Designing a minibinder against a DUF374 domain-containing protein

A glutamate at the start of a target helix stood out in this site, ringed by aromatic and charged side chains from the binder. The target was a DUF374 domain-containing protein from Chloracidobacterium, or possibly one domain of it, and the binder was 65 residues long. Every structure and effect reported here rested on a computed view of the interface, not on measurement.

Target sequence: MTWRLAALATLATLALRALGWTARLDVSNLRDLPDPLHGYLPPSTPIIYAFWHNQILAATLFFQRRGIVVMTSLSRDGDIIAEVIRQFGFGAARGSATRGGVAALKAMVRAIRRGADAAFTIDGPKGPRYRAKEGAAMLASLSGAPIQPVCIVTERYWTLKTWDHFRVPKPFAVGRVFYGQPIWVRRGAAEDEIAAATAQLQAELDSLLSEWEARRATAC

Starting binder: MFTDAEIELYIQLWRADREARRRGFDLSAIRPAYRNAHARHRRGEPPPRLRIRLVDGRAVVEEIP

Backbone model:
Amino acid sequence: MTWRLAALATLATLALRALGWTARLDVSNLRDLPDPLHGYLPPSTPIIYAFWHNQILAATLFFQRRGIVVMTSLSRDGDIIAEVIRQFGFGAARGSATRGGVAALKAMVRAIRRGADAAFTIDGPKGPRYRAKEGAAMLASLSGAPIQPVCIVTERYWTLKTWDHFRVPKPFAVGRVFYGQPIWVRRGAAEDEIAAATAQLQAELDSLLSEWEARRATAC
Amino acid sequence: MFTDAEIELYIQLWRADREARRRGFDLSAIRPAYRNAHARHRRGEPPPRLRIRLVDGRAVVEEIP
Repeated sequence: MTWRLAALATLATLALRALGWTARLDVSNLRDLPDPLHGYLPPSTPIIYAFWHNQILAATLFFQRRGIVVMTSLSRDGDIIAEVIRQFGFGAARGSATRGGVAALKAMVRAIRRGADAAFTIDGPKGPRYRAKEGAAMLASLSGAPIQPVCIVTERYWTLKTWDHFRVPKPFAVGRVFYGQPIWVRRGAAEDEIAAATAQLQAELDSLLSEWEARRATAC
Repeated sequence: MFTDAEIELYIQLWRADREARRRGFDLSAIRPAYRNAHARHRRGEPPPRLRIRLVDGRAVVEEIP
């Protein structure tokens, strides 16, 4: 059983490394930013990346080796994912079986205090697709770090028939990144403030996806 | 900066607030709990330990000794 999980993680890692070796990221639309992979805020400010679950492979390939901390489950699938993302230079904040979310959020706050960026897939792990959840806003409230809405796409991809319409970049695909306006949340915010920040994040992510789709429609 | 105990308290309050809101429960006990938590943090005092129950259409917040 355990060797089978290790073999799956190794195979997945090799496939993703091969794919990443062929991929390129086009940041020409971000040339005025001091670090095109950090959004609008200076790199000295830890941020919380927030994006849709179906963009997770592109995010892994293009944002690797930056020490970004992500939240993973304690499930068997979470063990595989944690090992794969660790090999790509991400940190993992794992939840415990009894209070899984609390331990993971505390770990993410500690990582942000040490200067790491964090990331959330906003509609995961179980959707519904493109419906923002409150985890990133709660982390922003606890840590003081702003949320950086981001859309990470490739021009050519396969789509899986899953709840999120998961995107798999095709070999040699060119990637692009779009950033929304940063979102700040008051420290110790109450639920209505968390919900308002989440609604703002929803609107930013919807706008970024529409911008990408409009760009594709006119490129013909 | 929030201590670990403060982080746990704010998560506890957030979960209770969210669940009460989802179920249409009375939130009147939760808002004072947020205010007390923030006030203690500003004074550098340890956060209260709370038991929060959602019963009979309302949130019940009790401080544990």

That glutamate was the target's Glu191, and the binder's first helix reached it after passing over the target's Val109, Leu142 and Met138. The second helix met the adjoining target loop at Ala190. Each substitution was made in the current lead, initially the starting binder.

Step 1. F2W enlarged Phe2, in the binder's opening loop, which lay against the target's Leu142, Arg187 and Gly188 and hydrogen-bonded through its backbone to Arg113. Following this substitution, the target was predicted to be bound far worse than by the current lead. Tryptophan kept those contacts, while binder Trp14 lost its packing against target Glu134, too small a change to explain the decline clearly.

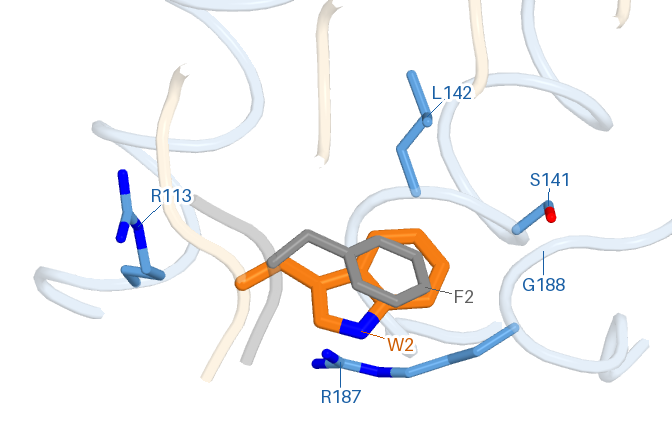
F2W, with the old side chain gray, the new one orange, and target residues including Arg113, Leu142 and Arg187 blue. In every panel, a dashed line is a polar contact in that particular model; the text goes by what most predictions agree on, which may be fewer bonds.

Step 2. R21S replaced Arg21 of the binder's first helix, which rested against target Glu191 in a salt bridge. The computed effect on binding was strongly negative. No reliable placement emerged for the variant, plausibly because serine had neither the reach nor the charge to pair with the glutamate.

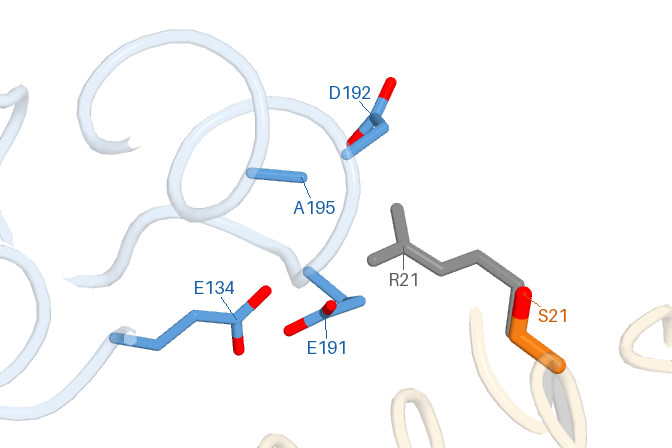
R21S, overlaid on the earlier pose, with target Glu134, Glu191 and Asp192.

Step 3. R18D reversed the charge of the binder's Arg18, a turn earlier in that helix, which leaned on target Glu191. Predicted affinity declined steeply from the current lead. The binder shifted, leaving Asp18 grazing target Pro43 and loosening contacts with target Lys106, Glu134 and Leu142. Repulsion from the site's glutamates was a likely cause.

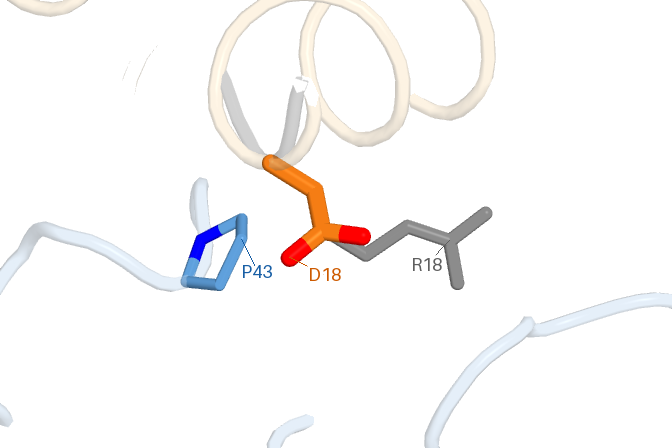
R18D near target Pro43, with the old binder overlaid on the new pose.

Step 4. R21V put a branched hydrophobic residue in place of the binder arginine paired with target Glu191. With valine engineered in, the binder was expected to be a much looser partner. Its position became uncertain, probably because valine could not replace the salt bridge.

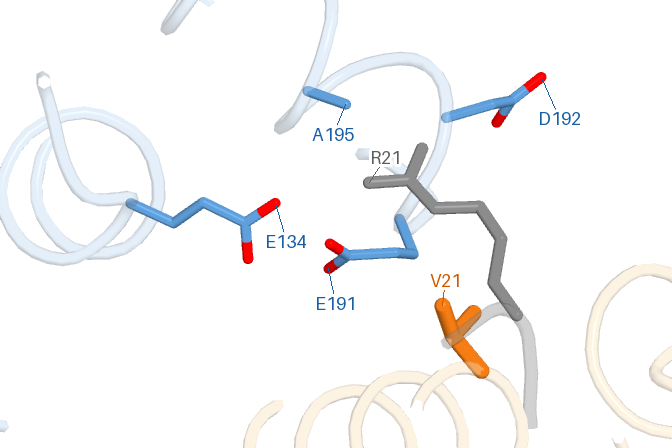
R21V with target Glu134, Glu191 and Asp192.

Step 5. R21K exchanged the same arginine, the partner of target Glu191, for lysine. Following the exchange, the target was predicted to be bound about as well as by the current lead, which stayed in place. Lys21 preserved the packing and salt bridge, and binder Asp4 gained a salt bridge to target Lys106. A long, positive side chain apparently sufficed.

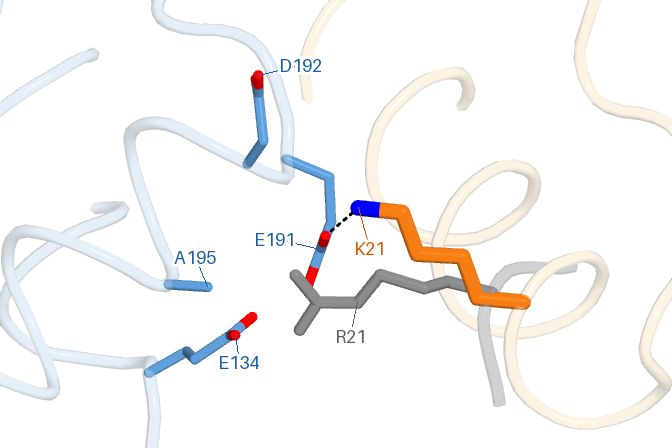
R21K with target Glu134, Glu191 and Asp192.

Step 6. R18L substituted leucine for the binder's Arg18, which lay against target Glu191. The modelled effect on binding was sharply negative. Leucine only brushed target Glu134 and Glu191, although binder Tyr10 gained contact with target Leu142. A nonpolar side chain seemed poorly suited to these acidic surroundings.

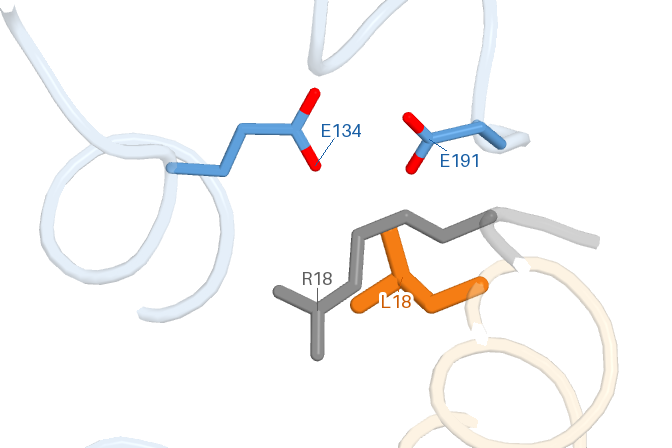
R18L with target Glu134 and Glu191.

Step 7. Y34M changed Tyr34, in the binder's second helix, which rested on target Ala190. Predicted affinity fell far below that of the current lead. Methionine scarcely reached the target loop, and binder Trp14 traded target Glu134 for Ser141, Leu142 and the backbone of Ala189. The tyrosine ring may have helped seat the binder against this loop.

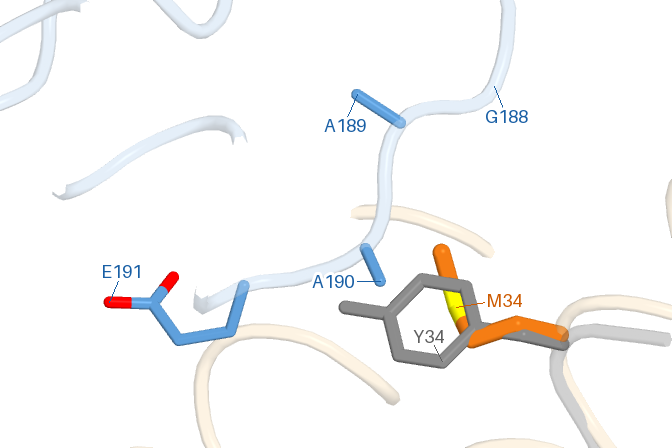
Y34M with target Gly188, Ala189, Ala190 and Glu191.

Step 8. R21Y placed an aromatic ring where binder Arg21 had formed its salt bridge to target Glu191. Carrying tyrosine, the binder was predicted to be a far looser partner. No dependable arrangement of the complex was found, suggesting that bulk and a hydroxyl could not stand in for charge.

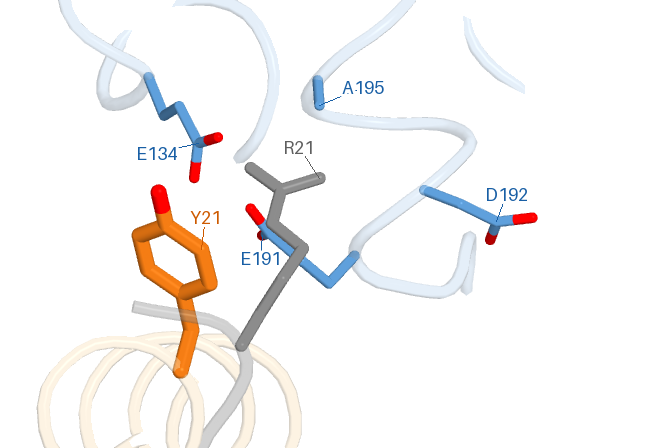
R21Y, overlaid on the earlier pose, with target Glu134, Glu191 and Asp192.

Step 9. D17Y enlarged Asp17, on the binder's first helix, which touched target Glu191. The computed effect on binding was heavily negative. The docking was too uncertain to yield contacts. Although removing an acid beside a glutamate might have seemed helpful, the ring may have crowded the site, or the aspartate may have helped orient binder Arg21.

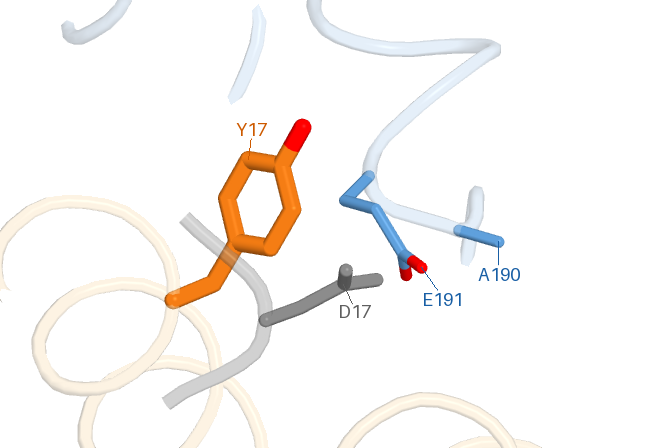
D17Y with target Ala190 and Glu191.

Step 10. W14Y changed Trp14, in the middle of the binder's first helix, which contacted target Met138 and Ile194 and both touched and hydrogen-bonded to Glu134 and Glu191. Predicted affinity improved, and this variant became the current lead. Tyr14 lay against Met138, Glu191 and Ile194 without those hydrogen bonds. The smaller ring perhaps fitted more comfortably, but the contacts alone did not explain the gain.

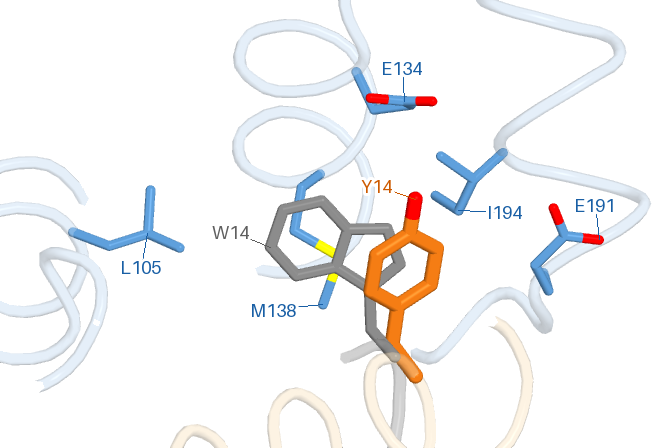
W14Y with target Glu134, Met138, Glu191 and Ile194.

Step 11. R21Q, made alongside Tyr14, put a neutral amide in place of the binder arginine still paired with target Glu191. With glutamine built in, the binder was expected to hold the target much more loosely. Gln21 hydrogen-bonded to Glu191, which was apparently a poor replacement for the charge pair.

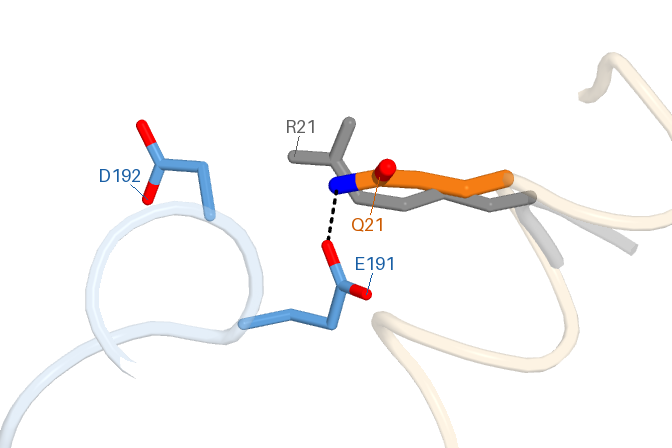
R21Q with target Glu191 and Asp192.

Step 12. R21F swapped that same salt-bridging arginine for phenylalanine. Following the swap, the target was predicted to be bound far worse than by the current lead. The binder could not be placed with confidence, and a nonpolar ring presumably offered little to target Glu191.

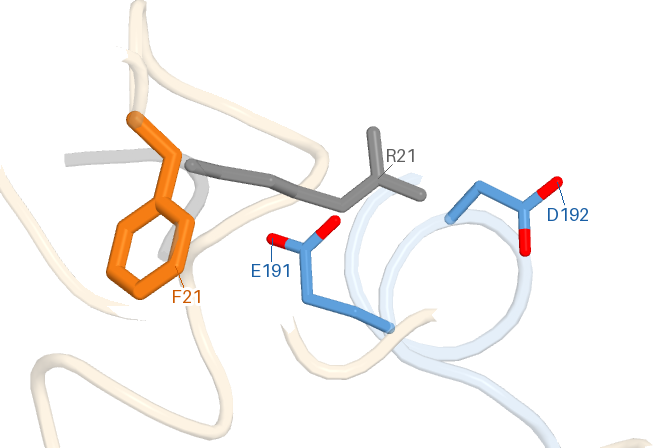
R21F, overlaid on the earlier pose, with target Glu191 and Asp192.

Step 13. Y14I replaced the binder's Tyr14, which covered target Met138, Glu191 and Ile194, with isoleucine. The modelled effect on binding was strongly negative. No trustworthy complex resulted. The short, branched side chain probably could not span the surface that either aromatic ring had reached.

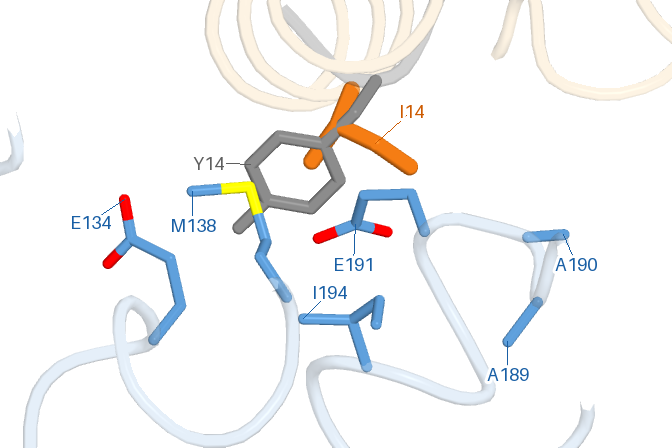
Y14I with target Met138, Glu191 and Ile194.

Step 14. R18N shortened and neutralized binder Arg18, which in the current lead formed a salt bridge with target Glu134. Computed affinity dropped a long way. The binding geometry was left unresolved, and loss of the positive charge near Glu134 was the likeliest reason.

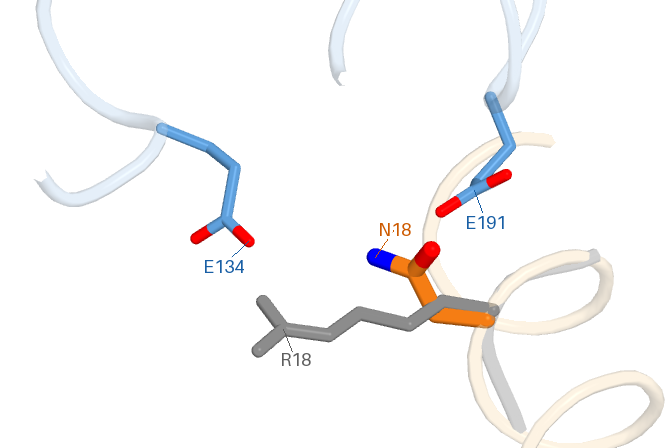
R18N, overlaid on the earlier pose, with target Glu134 and Glu191.

Step 15. Y34V put valine in place of the second-helix tyrosine that sat on target Ala190. So altered, the binder was predicted to be a much looser partner. It had no well-defined position on the target. Together with the methionine result, this suggested that hydrophobicity alone could not replace the tyrosine.

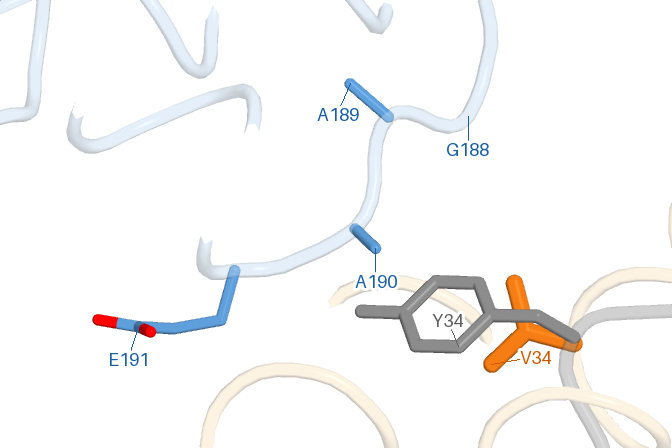
Y34V with target Gly188, Ala189, Ala190 and Glu191.

Step 16. I7D introduced an acid at Ile7, early in the binder's first helix, which nestled among target Lys106, Val109 and Leu142. Following this substitution, the target was expected to be bound far worse than by the current lead. No reliable contacts could be read. Burying a carboxylate in a largely nonpolar patch was probably costly, even with a lysine nearby.

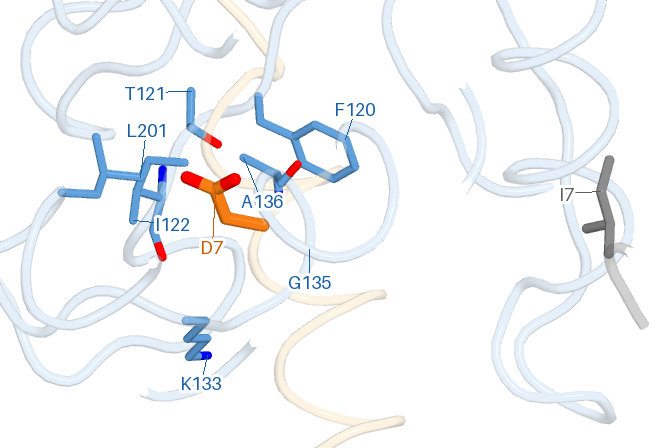
I7D, overlaid on the earlier pose, with target residues including Phe120, Ile122 and Lys133.

Step 17. R18K substituted lysine for binder Arg18, the salt-bridge partner of target Glu134. The predicted effect on binding was positive, and the variant became the current lead. Lys18 kept the salt bridge and also lay against target Glu191. Its slimmer charged tip may have fitted better between the glutamates.

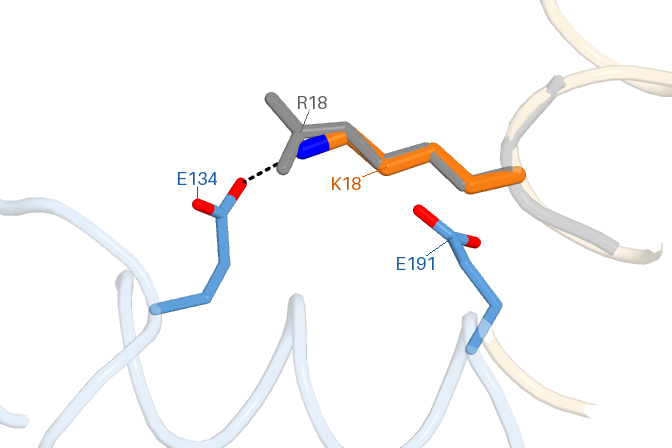
R18K with target Glu134 and Glu191.

The best design overall carried W14Y and R18K. It was predicted to bind far better than the starting binder, and its interface was modelled with confidence.

Final binder: MFTDAEIELYIQLYRADKEARRRGFDLSAIRPAYRNAHARHRRGEPPPRLRIRLVDGRAVVEEIP

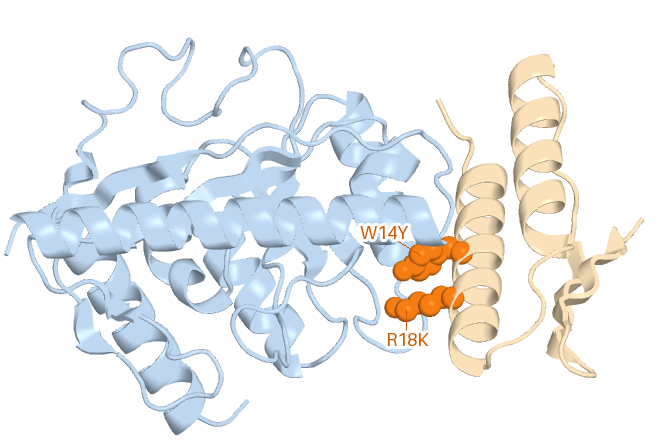
The whole final complex, with the target pale blue, the binder pale orange, and the side chains changed by W14Y and R18K as orange spheres.

The predictions favored long, positive side chains facing the target's acidic patch: lysine at binder position 18 for Glu134, and arginine or lysine at 21 for Glu191. They favored an aromatic ring at 14, tyrosine over tryptophan, against target Met138 and Ile194. They also favored keeping the binder's Ile7 on target Val109 and Leu142, its Phe2 and Tyr34 along the loop from Arg187 to Ala190, and its Asp17 beside Glu191, though few alternatives were tried at these positions. The changes to avoid, by the same predictions, were neutral or acidic residues at 18, neutral ones at 21, an acid at 7, loss of the ring at 14 or 34, and added bulk at 2 or 17.